# An antibody Fv against a MaoC-like domain-containing protein

The target is a MaoC-like domain-containing protein: MTITYDSVSVGDALPPHTSAPISRHTLALYCGASGDHNPIHVDSDFARSSGMPDVFAHGMLSMAFLAQLLTKWVPQEQIRHWGVRFTSITPVQVKVQCTGKVIEKFEADGERRVRLEITAATDKGQQTLAGDAIVALP

The starting Fv, numbered sequentially along each chain: VH: EVKLVESEGGLVQPGSSMKFSCTASGFYIIEGSNAWVRQVPGKGLEWVANIEPGGGNSDYLDSLKSRFIISRDNAKNILYLQMSSLKSEDTATYYCARDDGDKGYAYWGQGTTLTVSS VL: DIVMTQSQKFMSTSVGDRVSVTCKASQNIGSYLAWYQQKPGQSPKALIYSASNRFSGVPDRFTGSGSGTDFTLTINNVQSEDLAYFCQQYRGRQSTFGGGTKLEIK

Computed backbone of the complex, before any changes:
Amino acid sequence: MTITYDSVSVGDALPPHTSAPISRHTLALYCGASGDHNPIHVDSDFARSSGMPDVFAHGMLSMAFLAQLLTKWVPQEQIRHWGVRFTSITPVQVKVQCTGKVIEKFEADGERRVRLEITAATDKGQQTLAGDAIVALP
Amino acid sequence: EVKLVESEGGLVQPGSSMKFSCTASGFYIIEGSNAWVRQVPGKGLEWVANIEPGGGNSDYLDSLKSRFIISRDNAKNILYLQMSSLKSEDTATYYCARDDGDKGYAYWGQGTTLTVSS
Amino acid sequence: DIVMTQSQKFMSTSVGDRVSVTCKASQNIGSYLAWYQQKPGQSPKALIYSASNRFSGVPDRFTGSGSGTDFTLTINNVQSEDLAYFCQQYRGRQSTFGGGTKLEIK
Repeated sequence: MTITYDSVSVGDALPPHTSAPISRHTLALYCGASGDHNPIHVDSDFARSSGMPDVFAHGMLSMAFLAQLLTKWVPQEQIRHWGVRFTSITPVQVKVQCTGKVIEKFEADGERRVRLEITAATDKGQQTLAGDAIVALP
Repeated sequence: EVKLVESEGGLVQPGSSMKFSCTASGFYIIEGSNAWVRQVPGKGLEWVANIEPGGGNSDYLDSLKSRFIISRDNAKNILYLQMSSLKSEDTATYYCARDDGDKGYAYWGQGTTLTVSS
Repeated sequence: DIVMTQSQKFMSTSVGDRVSVTCKASQNIGSYLAWYQQKPGQSPKALIYSASNRFSGVPDRFTGSGSGTDFTLTINNVQSEDLAYFCQQYRGRQSTFGGGTKLEIK
């Protein structure tokens, strides 16, 4: 189904996206694949010696789950901008719950666009990412 | 119980350096964002700097970024503000605050006063 | 950067009154707005988050409303300790505060 500008209203929610629980195995695989080898993400002894109760997800991994909210909604080529700020760590073994809401409809550069408020939170209710996106809609 | 306690303030001359610490208890300082906010007596609040969770980046008020450094010691659970090349306009009460994401700054320290005067 | 404007710097009022403190954002911040109370010689105290949600322990005489660019803190039954109120946006990379509104109690 193609999402169109006229089919969307301010206040509309995007289909939510929830990750599987972030396993230690996932963090190990992501460590290798991403090249972010910081031991705080994979070595529980190191994390505890650094003042943490346990390892936590790489920031870029949590961003990837939030990006899937957008790419499941529209083709990647329609995303004009997106960005986030990190508000809390994403602990190991949580699910990442991603949500989005249309907050503005506008035209720019001869193109009809929407602005989205996008958010990631753990399944225990802690927000981890706060962000926005601009998406072109036909 | 969440608590934030700033180090003792002081009187310094222009051009001097000063470092404030903020000792946190009741939470792990690395788990969330933390900020410094200042207030000139009788005036409004001005955001100074923020440090992201998990060893993330720091961000600063543009006019201060060449002179101020936010940092933390995760093992001691302490947030720092290093201030250099101090000017009289840096005279203010400095607060540390916990950035609670969708809940704004829920917890503040009691504040510490810097006076920069010749 | 996002500028927060509290156009009323001072408001005269009396104990028991109802007052509305306004705050305008220079761009759409959704609901990422908080309200703080500050008494003389004290640090700011959080009242409202996400534009309309009261923090635990905050009396229900404080009500937040608005979204996008225009926000209001309504204070019912003004009391003698109600002195200064600041809004804060925390949507952008850098947080910013309004200039504040002081209540002058008669």

All structures and effects described here are computed predictions, plausible but not confirmed by measurement.

## The VL loops and their VH partners

The first design combines VL p.Tyr32Val in CDR-L1 with VL p.Gly92Ser and p.Arg93Gly in CDR-L3, and is expected to reduce affinity. VL Tyr32 originally lies against target Glu117 and Ala130 and hydrogen-bonds to target Gln127, whereas VL Gly92 only grazes target Arg85 and VL Arg93 has no stable partner. The variant cannot be placed reliably on the target. Valine lacks both the reach and the hydroxyl of tyrosine, a plausible cause, although the CDR-L3 substitutions may also contribute.

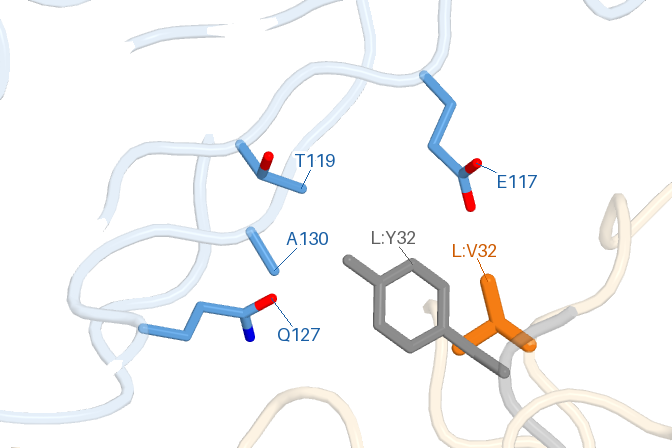
VL p.Tyr32Val, with the old side chain in gray, the new one in orange, and target Glu117, Thr119, Gln127 and Ala130 in blue. Throughout, dashed lines are the polar contacts of just the one model drawn; the description keeps to bonds found in a majority of the models.

Together, VH p.Gly54Arg in CDR-H2, VH p.Asp102Gly in CDR-H3 and VL p.Asn28Asp in CDR-L1 give a predicted loss of affinity. VH Asp102 normally rests on target Gln127 and bonds to it through its backbone. VH Gly54 brushes target Phe56 and Ile89, and VL Asn28 brushes target Ile103. No dependable binding mode emerges afterward, perhaps because arginine crowds a nonpolar patch or glycine loosens CDR-H3. The starting Fv remains the working design.

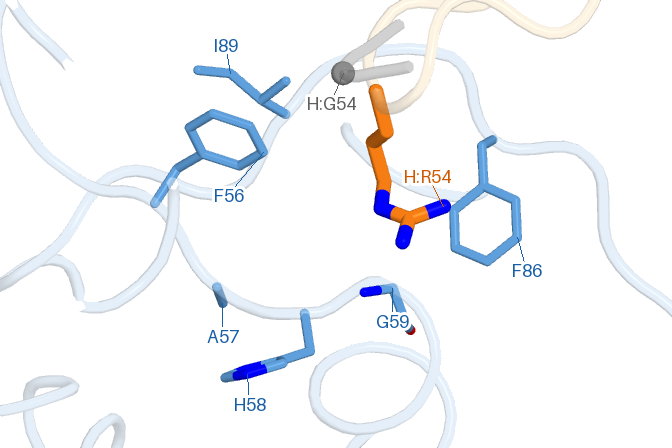
VH p.Gly54Arg near target Phe56, His58, Phe86 and Ile89.

## CDR-L2

The single substitution VL p.Phe55Gln is expected to enhance affinity greatly. Neither residue makes lasting contact with the target, so direct contacts do not explain the result. An indirect effect on loop support or on the pairing of VH with VL is possible. This variant becomes the working design.

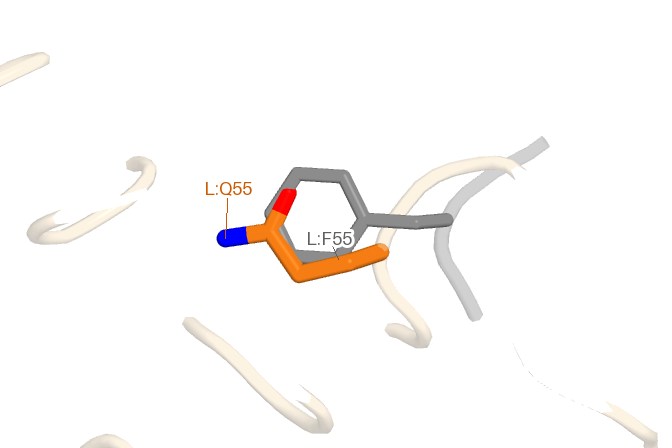
VL p.Phe55Gln, with no target residue near enough to be shown.

## The VH loops

In CDR-H2, VH p.Gly54Asp alone brings a predicted loss and is not kept. Aspartate settles against target Phe56, which glycine only skimmed. Elsewhere, the VL Gly92 backbone gains a hydrogen bond to target Arg85, while VL Arg91 loses its packing against target Asp132. Stripping water from a carboxylate beside an aromatic ring may cost more than the added contact returns.

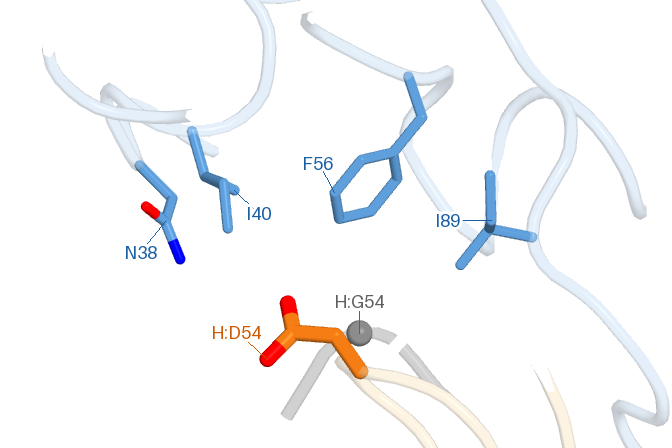
VH p.Gly54Asp among target Asn38, Ile40, Phe56 and Ile89.

The next design pairs VH p.Glu31Lys and p.Ser33Asn in CDR-H1 with VL p.Arg93Ala, and is expected to reduce affinity. VH Lys31 still meets target Met52 but gives up the packing and main-chain hydrogen bond with target Ile89. VH Asn33 keeps a bond to the target Phe86 backbone and leans on that residue, but loses the main-chain bond with target Thr87. VL Ala93, like the arginine, makes only glancing contact near target Val84.

The Fv also shifts. VH Ile30, Pro53 and Gly54 reach target Ile40, Ile89 and Asn38, respectively, while VH Tyr28 leaves target Pro53 and VH Pro53 leaves target Phe86 and Thr87. The new contacts apparently do not make up for the lost backbone pairing.

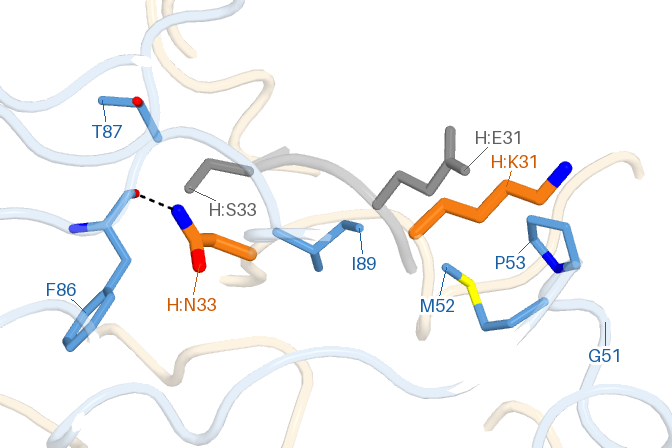
VH p.Glu31Lys and p.Ser33Asn facing target Met52, Phe86, Thr87 and Ile89.

For VH p.Lys103Tyr in CDR-H3, the predicted loss is large. The lysine has no persistent target contact, yet the tyrosine variant has no reliable bound orientation. Contacts offer no explanation, though the lysine's charge or flexibility may help maintain the loop's shape.

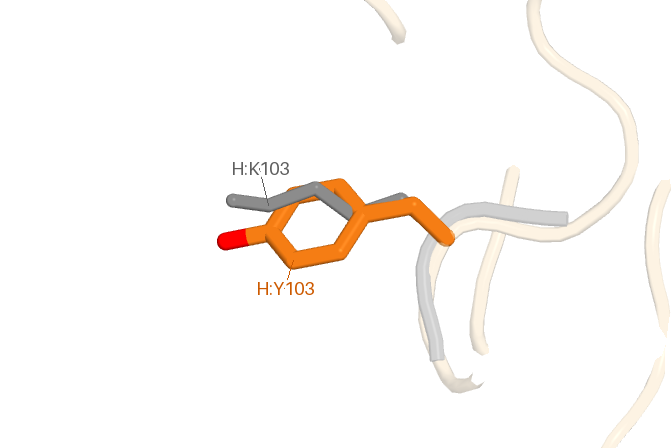
VH p.Lys103Tyr superimposed on the working design's pose, with no target residue close enough to draw.

## Around the target's Arg85 and Glu117 strands

Combining VH p.Ile30Leu in CDR-H1, VH p.Glu52Leu in CDR-H2 and VL p.Arg91Glu in CDR-L3 is expected to reduce affinity sharply. In the working design, VH Ile30 rests on target Met52, VH Glu52 on target Phe86, and VL Arg91 on target Asp132, near the like-charged target Arg115. The variant yields no trustworthy complex. Glutamate might relieve repulsion from target Arg115 only to meet it from Asp132, but its effect cannot be separated from those of the leucines.

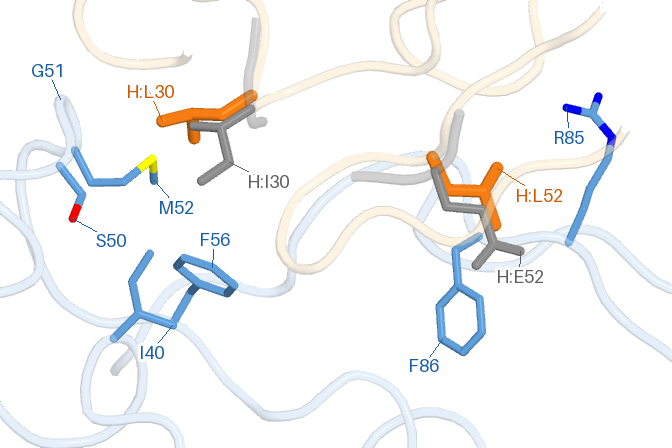
VH p.Ile30Leu and p.Glu52Leu overlaid on the working design's pose, near target Met52, Phe56, Arg85 and Phe86.

A design with VH p.Ser33Arg, VL p.Ser31Leu and VL p.Tyr90Lys shows a large predicted loss. Each original residue forms hydrogen bonds: VH Ser33 with the backbone of target Phe86 and Thr87, VL Ser31 in CDR-L1 with target Glu117, and the backbone of VL Tyr90 in CDR-L3 with target Arg85. The variant's placement is uncertain. Arginine may be too bulky, leucine has no hydroxyl to offer, and lysine may repel target Arg85.

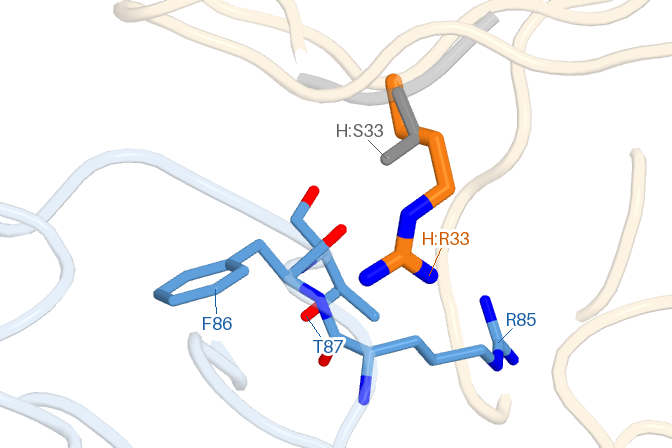
VH p.Ser33Arg laid onto the working design's pose beside target Arg85, Phe86 and Thr87.

VH p.Ser33Ala, VL p.Tyr90Thr and VL p.Arg91Asn are jointly expected to reduce affinity greatly. All three shorten a side chain, removing the hydroxyl near target Phe86, the ring near target Arg85 and the long arm against target Asp132. With no credible bound structure, the cause stays open, but trimming these residues together seems poorly tolerated.

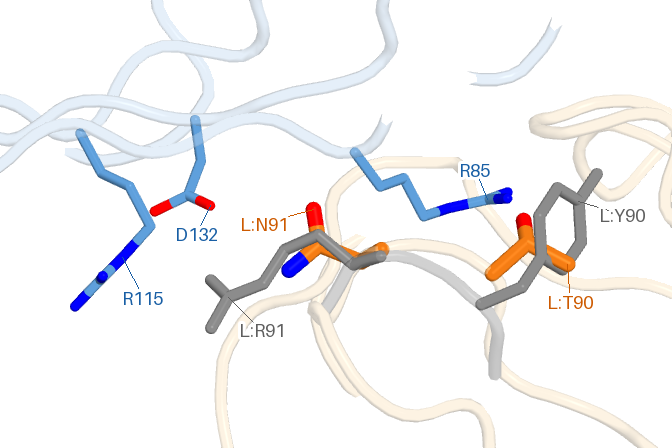
VL p.Arg91Asn and p.Tyr90Thr overlaid on the working design's pose, with target Arg85, Arg115 and Asp132.

With VH p.Ser33Phe, VH p.Asp102Tyr and VL p.Ser31Lys, the outcome is a large predicted loss. Bulky residues replace compact ones that hydrogen-bond to target Phe86, Thr87, Gln127 and Glu117, and no clear binding geometry remains. Lysine could in principle pair with target Glu117, but crowding at any of these sites may outweigh that. The working design still carries only VL p.Phe55Gln.

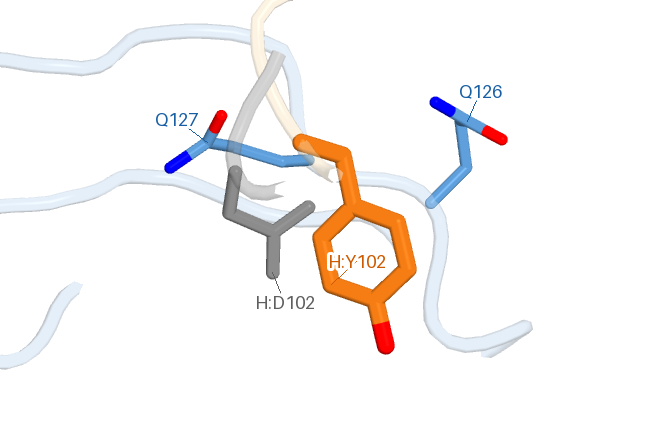
VH p.Asp102Tyr superimposed on the working design's pose, next to target Gln126 and Gln127.

## CDR-H1, CDR-L1 and neighboring loops

Introducing VH p.Glu31Phe, VL p.Asn28His and VL p.Gly92Tyr is expected to reduce affinity. VH Phe31 preserves the contacts with target Met52 and Ile89. VL His28 keeps the bond to the target Ile103 backbone, with its packing moving from target Glu104 to Ile103, and VL Tyr92 reaches target Asp132. VH Gly101 newly bonds to target Arg85, and VL Arg91 engages target Glu117 and Gly131.

However, VH Ser33 and Asp102 lose their backbone bonds to target Thr87 and Gln127, and VH Tyr28 parts from target Pro53. These established contacts may be worth more than the added ones.

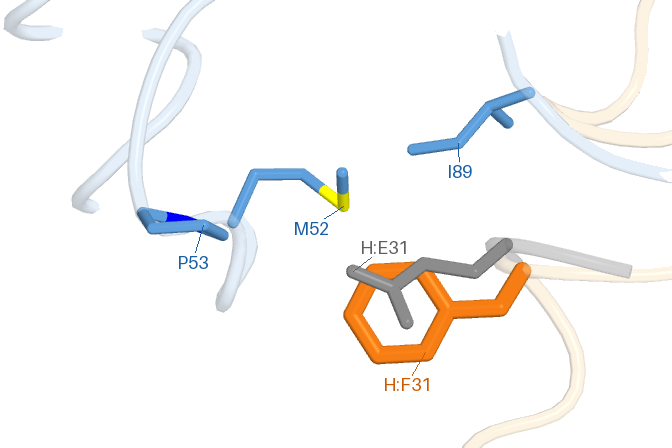
VH p.Glu31Phe against target Met52, Pro53 and Ile89.

The set of VH p.Tyr28Leu, VH p.Asp102Thr and VL p.Tyr32Phe gives a predicted gain. VL Phe32 forfeits the hydrogen bond to target Gln127, but its ring stays on target Glu117 and Ala130 and adds Thr119. VH Thr102 retains the packing and backbone bond with target Gln127, and VH Ser33 now also nestles against target Thr87. In CDR-H1, VH Leu28 only skims target Gly51 and Pro53, where tyrosine lay closely.

The ring at VL position 32 thus appears to matter more than its hydroxyl, although no substitution can be credited alone. All three enter the working design.

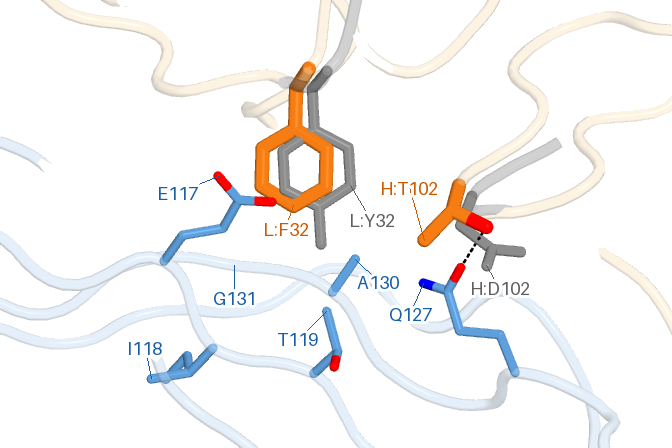
VL p.Tyr32Phe and VH p.Asp102Thr by target Glu117, Thr119, Gln127 and Ala130.

## The CDR-H2 turn and its surroundings

On its own, VH p.Gly55Lys leaves predicted affinity essentially unchanged. Neither glycine nor lysine holds a steady contact with the target, consistent with a side chain left in solvent. The working design stays as it is.

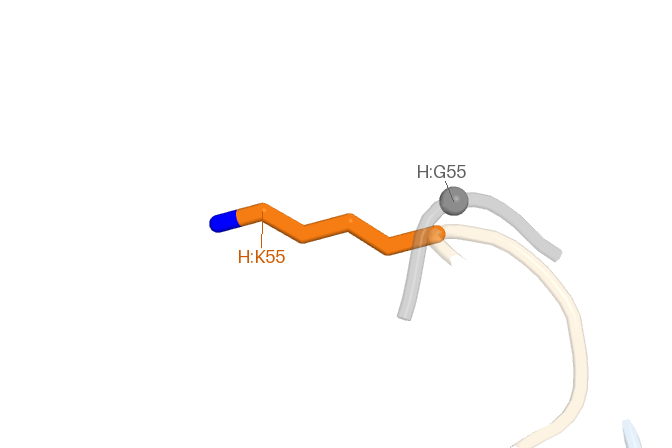
VH p.Gly55Lys, with no target residue within drawing range.

A design joining VH p.Glu31Met, p.Gly54Asp and p.Gly55Lys is expected to enhance affinity. VH Met31 keeps the packing against target Met52 and Ile89 and the main-chain bond to Ile89, and adds target Pro53. Its flexible, nonpolar chain plausibly suits this patch better than a carboxylate. VH Asp54 lies against target Phe56, and VH Lys55 now forms a salt bridge with target Asp36.

Singly, the aspartate gives a predicted loss in an earlier background and the lysine is neutral. They may support each other in the turn, or methionine may supply the benefit. All three substitutions are carried forward.

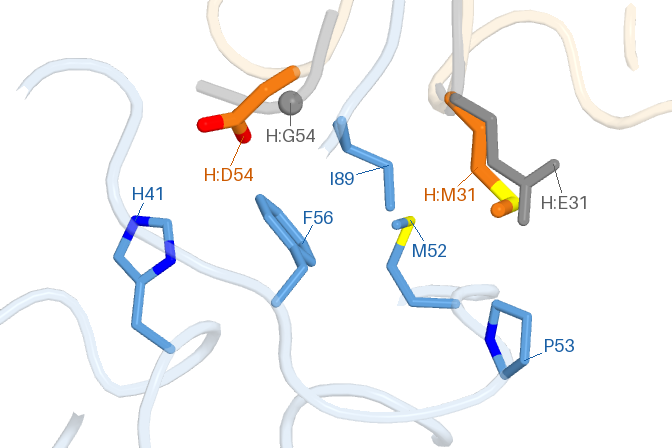
VH p.Glu31Met and p.Gly54Asp with target His41, Met52, Pro53, Phe56 and Ile89.

## The interface as a whole

The best design carries VH p.Tyr28Leu, p.Glu31Met, p.Gly54Asp, p.Gly55Lys and p.Asp102Thr, with VL p.Tyr32Phe and p.Phe55Gln. Its interface is modelled with confidence, and its predicted gain over the starting Fv is large.

Its sequence is: VH: EVKLVESEGGLVQPGSSMKFSCTASGFLIIMGSNAWVRQVPGKGLEWVANIEPDKGNSDYLDSLKSRFIISRDNAKNILYLQMSSLKSEDTATYYCARDDGTKGYAYWGQGTTLTVSS VL: DIVMTQSQKFMSTSVGDRVSVTCKASQNIGSFLAWYQQKPGQSPKALIYSASNRQSGVPDRFTGSGSGTDFTLTINNVQSEDLAYFCQQYRGRQSTFGGGTKLEIK

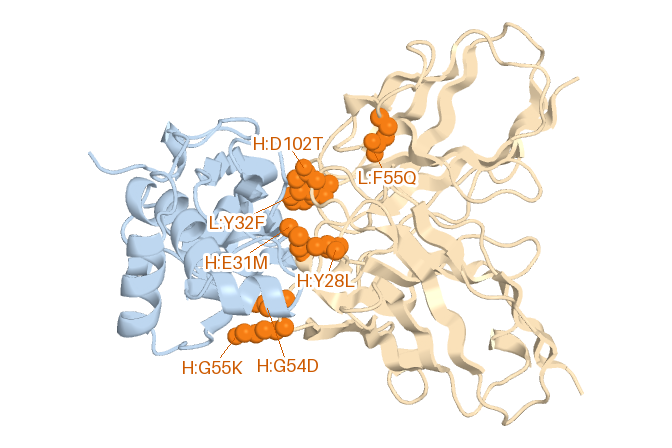
The final complex, with the target in pale blue, the Fv in pale orange and side chains that differ from the start as orange spheres.

The predictions favor a binder whose VH positions 31 and 33 pair with the backbone of target Ile89 and Thr87. Methionine suits position 31, and the small, polar serine is safest at 33, though its replacements all come with other substitutions. Around them, VH Ile30, Glu52 and Pro53 cover target Met52 and the stretch from Phe86 to Ile89. VH Asp99 supplies the opposite charge for target Arg85, as VH Lys55 does for target Asp36 when accompanied by VH Met31 and Asp54.

On the neighboring strands, the favored pattern is an aromatic ring at VL 32 over target Glu117, Thr119 and Ala130, a small hydrogen-bond donor at VL 31 for target Glu117, and a compact polar residue at VH 102 for target Gln127. VL Asn28, Tyr90 and Arg91 are retained against target Ile103, Arg85 and Asp132. Away from direct contact, glutamine is preferred to phenylalanine at VL 55, and lysine to tyrosine at VH 103.

The predictions argue against bulky replacements for the interface serines, aspartate introduced alone at VH 54, and added contacts that come at the expense of backbone pairing with the target.